Designing an antibody Fv against a DUF4864 protein

The target is a DUF4864 domain-containing protein from an Acidimicrobiaceae bacterium, and the sequence used may be just one domain of it. The site is a largely helical surface with a strand running beside it.

Target sequence: MAPTTNPNETVMCIEPYKTAVHERILTQIASLRDGAYEQAREHASESFKSSVDVAGFREIIESGFPFLAENQSVAFGRCRINDGTATVEVRFGEEPAITLVYFLVQSDNRWWIDGASPAVDGLADKIESS

Starting Fv: VH: QVQLQESGPELVKPGASVKISCKASGYTSLNYFISWVKQSNGKSLEWIGIIYAKFGLSNYNQKFKGKATLTVDQASSTAYMQLNSLTSEDSAVYYCVRTDVNEPFIWYWGQGTTLTVSS VL: DIVLTQSPSSIYASLGERVTLTCKASQDIYNELNWFQQKPGKSPKTLIYRASSLFDGVPSRFSGGGSGQDYSLTISSLEFEDIGIYYCLQYHKYPRTFGGGTRLEIK

Binder residues carry H: or L: for the heavy or light chain, numbered sequentially along each chain rather than by an antibody convention. Unprefixed residues belong to the target. All structures and binding effects here are computed, and none is measured.

In the starting model, CDR-H1 and CDR-H3 lie against the helix bearing A55, E59 and I60, while CDR-H2 reaches across G64 and F65 toward S117. The light chain makes polar contacts with R58 and E59.

1. The first round makes two substitutions in CDR-H2, L to G at position H:57 and S to I at position H:58. The leucine rests on G64 and F65, and the serine grazes S63. The pair is predicted to be strongly beneficial and becomes the current lead. Neither new residue makes more than glancing contact, but H:F55 moves from F65 toward F48 and G115, and H:N31 gains a hydrogen bond to S51. Removing the leucine may let the loop settle differently, although the two effects cannot be separated here.

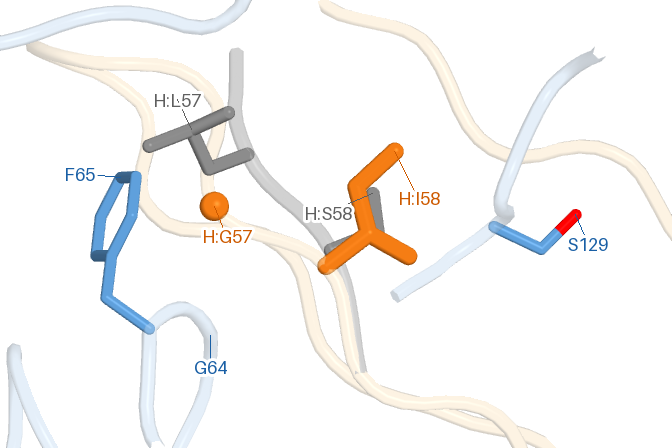
L to G at H:57 and S to I at H:58 near G64, F65 and S129, with the old binder laid onto the new pose; old side chains are gray, new ones orange and target residues blue. Each close-up shows one of several predicted models, with close polar atoms joined by dashes; the text goes by what most predictions agree on, which may be fewer bonds.

2. Next is F to Y at position H:55, where the ring contacts F48 and G115 and the backbone hydrogen-bonds to S117. By the score, the variant is far inferior to the current lead. Tyrosine lies against F103 and G115 through S117 and bonds to the D114 backbone, but the hydrogen bond to S117 is gone. The hydroxyl may be costly to accommodate in this rather apolar spot.

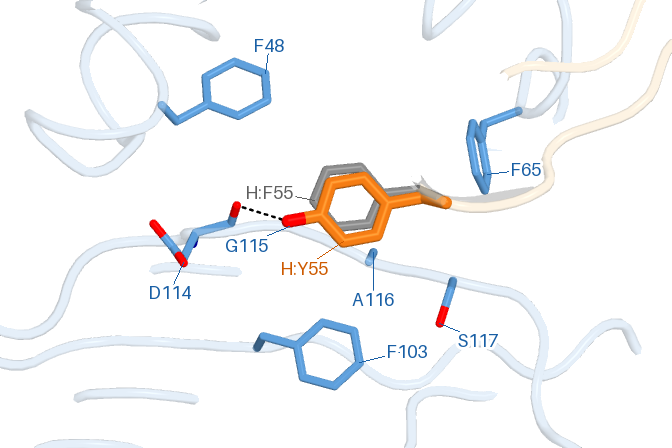
F to Y at H:55, shown with F48, F65, F103 and D114 through S117.

3. This round combines Y to Q at position H:52, whose ring lies on I60, with F to D at position H:55, the residue beside F48, G115 and S117. The change is predicted to be highly deleterious, and no reliable binding mode emerges. Replacing both aromatics with polar groups probably strips away hydrophobic packing, though neither can be blamed alone.

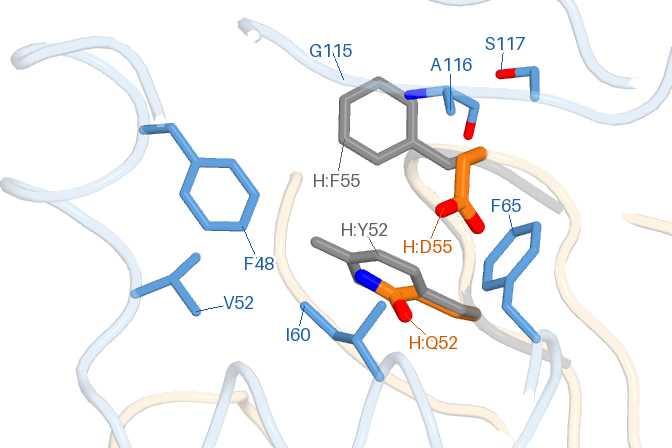
Y to Q at H:52 and F to D at H:55, laid onto the earlier pose among F48, I60, F65 and G115 through S117.

4. T to S at position H:99 alters a CDR-H3 residue with no consistent target contact. The substitution is predicted to be beneficial and joins the current lead. Serine makes no steady contact either, though H:F105 now touches E59. The contacts do not really explain the gain; losing a methyl group might ease the loop's conformation.

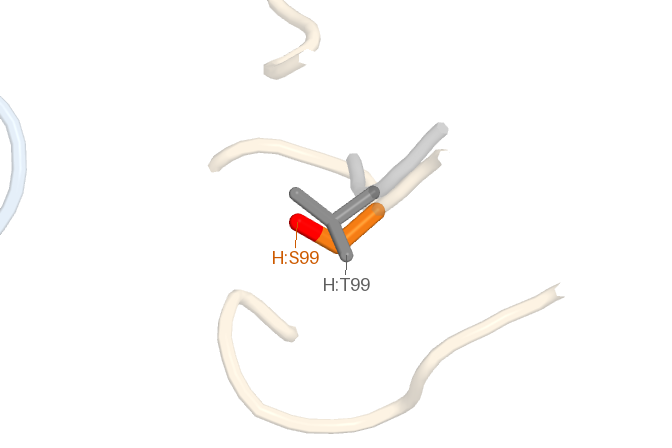
T to S at H:99, with no target residue close enough to be drawn.

5. Further along CDR-H3 comes N to D at position H:102. The asparagine hydrogen-bonds to the backbone of S51 and D53 and also leans on D53. Aspartate proves markedly inferior by the score, and the complex cannot be modelled with confidence. Although nearly the same shape, it lacks the amide's hydrogen-bond donor and would bring a negative charge close to D53.

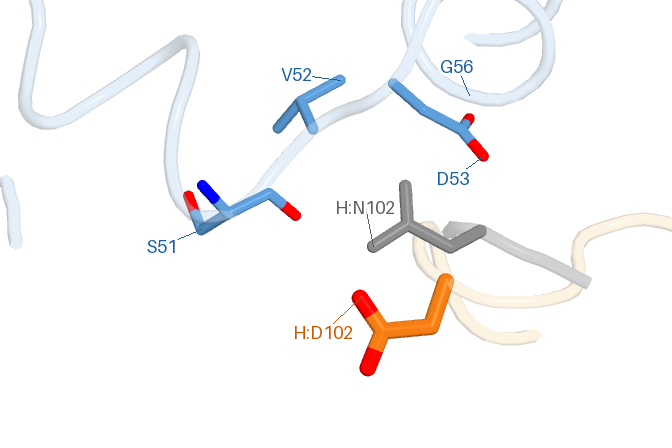
N to D at H:102, beside S51, V52, D53 and G56.

6. The substitution here is P to Y at position H:104, where proline touches E59. It is superior by the score and is carried forward. Tyrosine lies across both A55 and E59, while H:V101 loses contact with G56 and H:F105 with E59. A broad ring plausibly covers this face of the helix better than proline can.

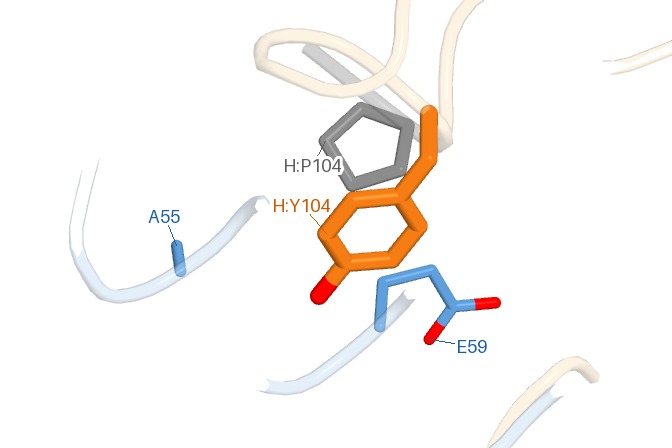
P to Y at H:104, against A55 and E59.

7. Two CDR-H3 neighbours change together, V to P at position H:101 and N to F at position H:102. Valine sits on V52 and I60, while asparagine touches V52 and D53 and bonds to the S51 and D53 backbone. The predicted effect is severely deleterious, leaving no dependable pose. Phenylalanine cannot supply the amide's hydrogen bonds, and proline may distort the loop, but their shares are unknown.

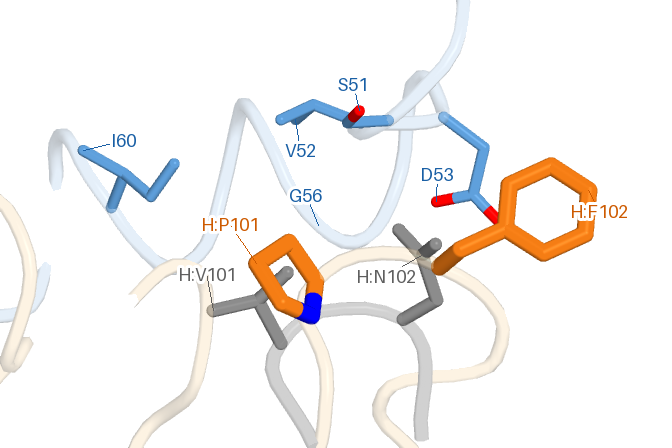
V to P at H:101 and N to F at H:102, with S51, V52, D53, G56 and I60.

8. In CDR-H1, F to N at position H:33 replaces a ring that rests on E59 and I60. The variant is greatly inferior by the score and has no convincing placement on the target. A small amide presumably leaves I60 and the aliphatic part of E59 poorly covered.

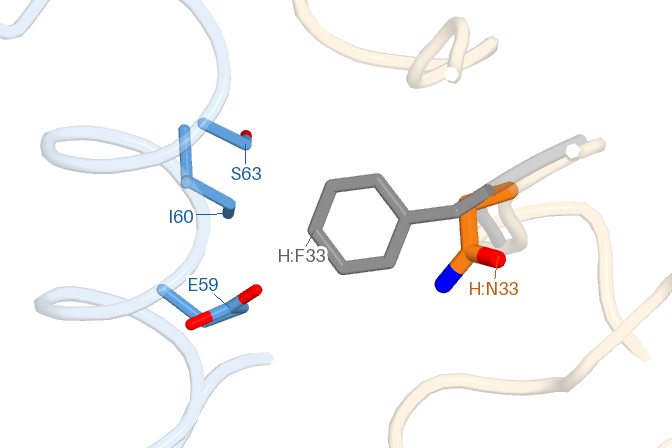
F to N at H:33, laid onto the earlier pose near E59, I60 and S63.

9. This round pairs Y to I at position H:52, which contacts I60, with R to K at position L:96, which forms a salt bridge with E59. Together they are predicted to be deleterious, so the current lead stands. Isoleucine still contacts I60 and adds F65, whereas lysine scarcely reaches E59. The lost salt bridge is a plausible cause, but a cost from removing the ring cannot be excluded.

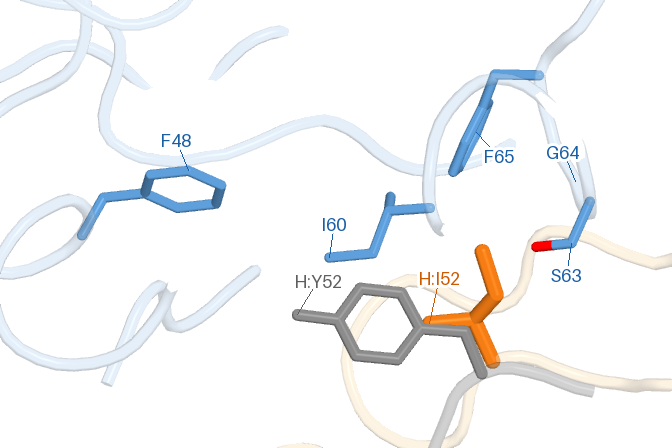
Y to I at H:52, among F48, I60, S63, G64 and F65.

10. Y to N at position H:52 changes the ring on I60 by itself. The score ranks this variant as far inferior. The pose shifts, asparagine only brushes F103, and H:F55, H:N59 and H:V101 each lose packing. Since the isoleucine variant suffered less even with a second substitution, hydrophobic bulk against I60 seems to matter.

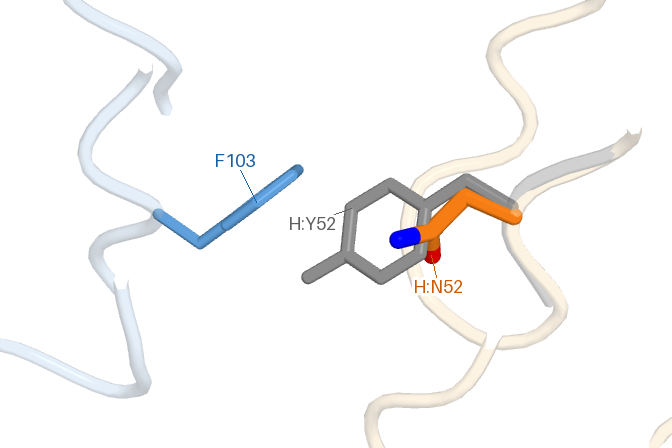
Y to N at H:52 near F103, with the old binder laid onto the new pose.

11. In CDR-L3, Y to L at position L:94 replaces a residue that hydrogen-bonds to E59 and lies against S63. The substitution is predicted to be neutral, and the current lead keeps tyrosine. Leucine retains the S63 contact without the hydrogen bond, suggesting that this bond adds little.

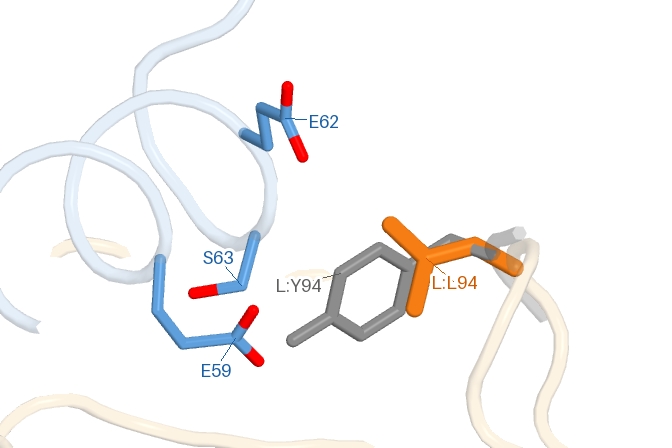
Y to L at L:94, with E59, E62 and S63.

12. G to N at position H:57 puts a side chain where glycine just skims G64 and F65. This is predicted to be strongly deleterious. Asparagine packs against both, H:F55 picks up I60 and F65, and H:V101 trades V52 for G56. The starting leucine also occupied this space, with H:F55 on F65, so a side chain here may hold the loop in a less favorable arrangement.

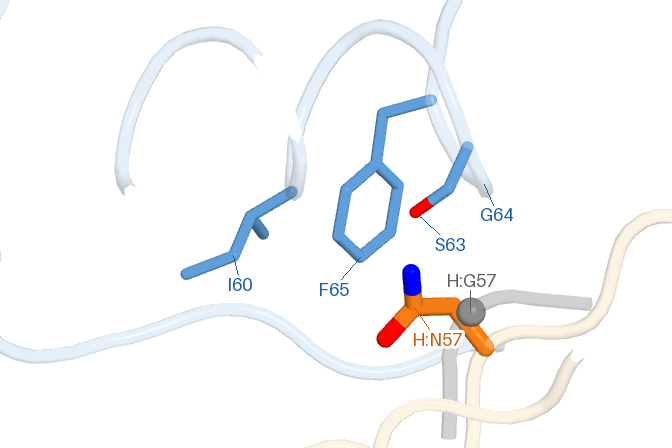
G to N at H:57, beside I60, S63, G64 and F65.

13. With Y to N at position L:94, the tyrosine contacting E59 and S63 gives way to a small polar residue. The result is neither superior nor inferior by the score, and is not carried forward. Asparagine only grazes E62 and S63; H:I58 gains a backbone hydrogen bond with G64 as H:N59 loses its bond to S63. The position appears tolerant, perhaps helped by such adjustments.

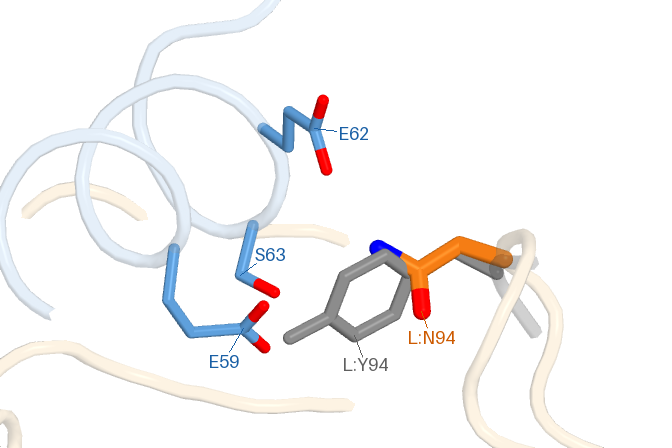
Y to N at L:94, with E59, E62 and S63.

14. N to L at position H:102 exchanges the amide that bonds to the S51 and D53 backbone for a hydrocarbon of similar size. A large deleterious effect is predicted. Leucine still touches D53 but loses the hydrogen bonds and the V52 contact. Taken with the aspartate result, this suggests that the neutral amide matters more than filling the space.

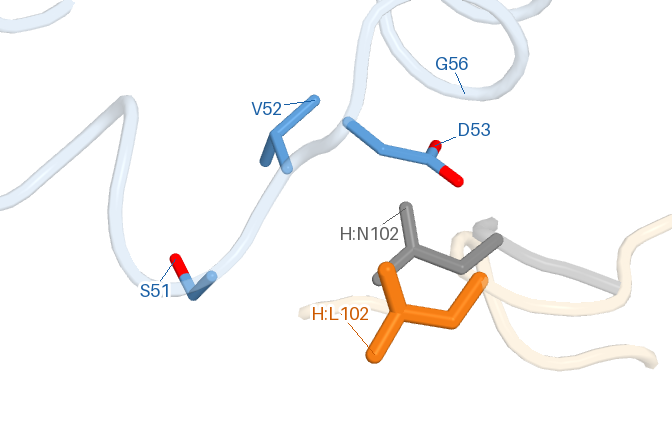
N to L at H:102, near S51, V52, D53 and G56.

15. R to F at position L:96 replaces the salt-bridge partner of E59. By the score the variant is much inferior, and the Fv finds no trustworthy pose. Phenylalanine cannot balance the carboxylate's charge. Alongside the lysine variant, this points to a need for both positive charge and reach.

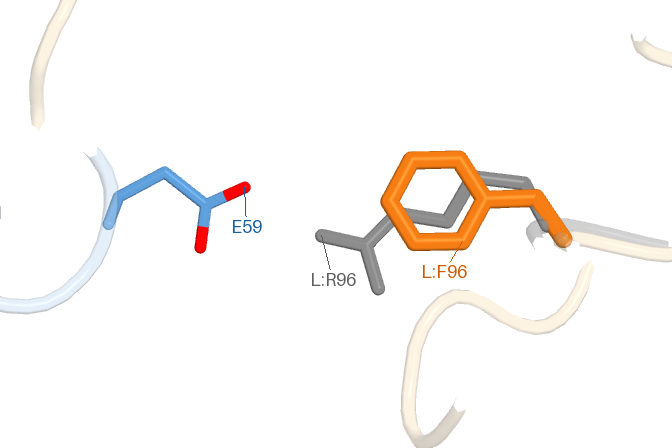
R to F at L:96, laid onto the earlier pose beside E59.

The best design overall is the one from round 6, carrying H:G57, H:I58, H:S99 and H:Y104. It is far superior to the start by the score, and its interface is predicted with confidence.

Final Fv: VH: QVQLQESGPELVKPGASVKISCKASGYTSLNYFISWVKQSNGKSLEWIGIIYAKFGGINYNQKFKGKATLTVDQASSTAYMQLNSLTSEDSAVYYCVRSDVNEYFIWYWGQGTTLTVSS VL: DIVLTQSPSSIYASLGERVTLTCKASQDIYNELNWFQQKPGKSPKTLIYRASSLFDGVPSRFSGGGSGQDYSLTISSLEFEDIGIYYCLQYHKYPRTFGGGTRLEIK

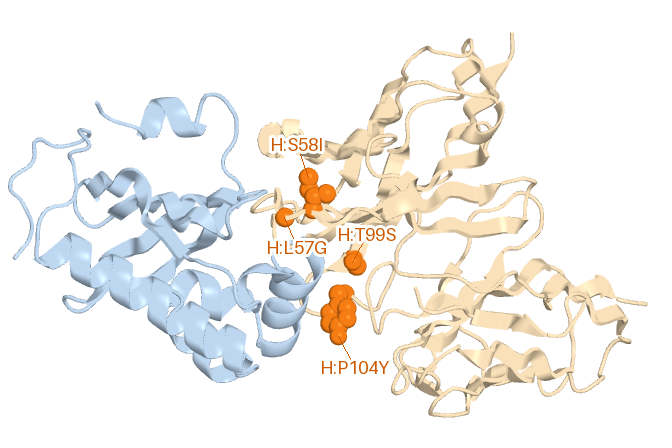
The final complex, with the target pale blue, the binder pale orange and side chains that differ from the start as orange spheres.

For this target, the predictions favor hydrophobic cover around I60, supplied by H:F33 and H:Y52 with H:V101 alongside, and phenylalanine at H:55 against F103, G115 and A116. They favor a neutral amide at H:102 for the S51 and D53 backbone, arginine at L:96 for E59, and tyrosine at H:104 over A55 and E59. Small residues are preferred at H:57, where glycine was introduced together with H:I58, and at H:99, where serine outranks threonine. L:94 accepts quite different side chains. The changes to avoid are small polar residues at H:33 or H:52, a hydroxyl on the H:55 ring, added bulk at H:57, an acid or hydrocarbon at H:102, and loss of the salt bridge to E59.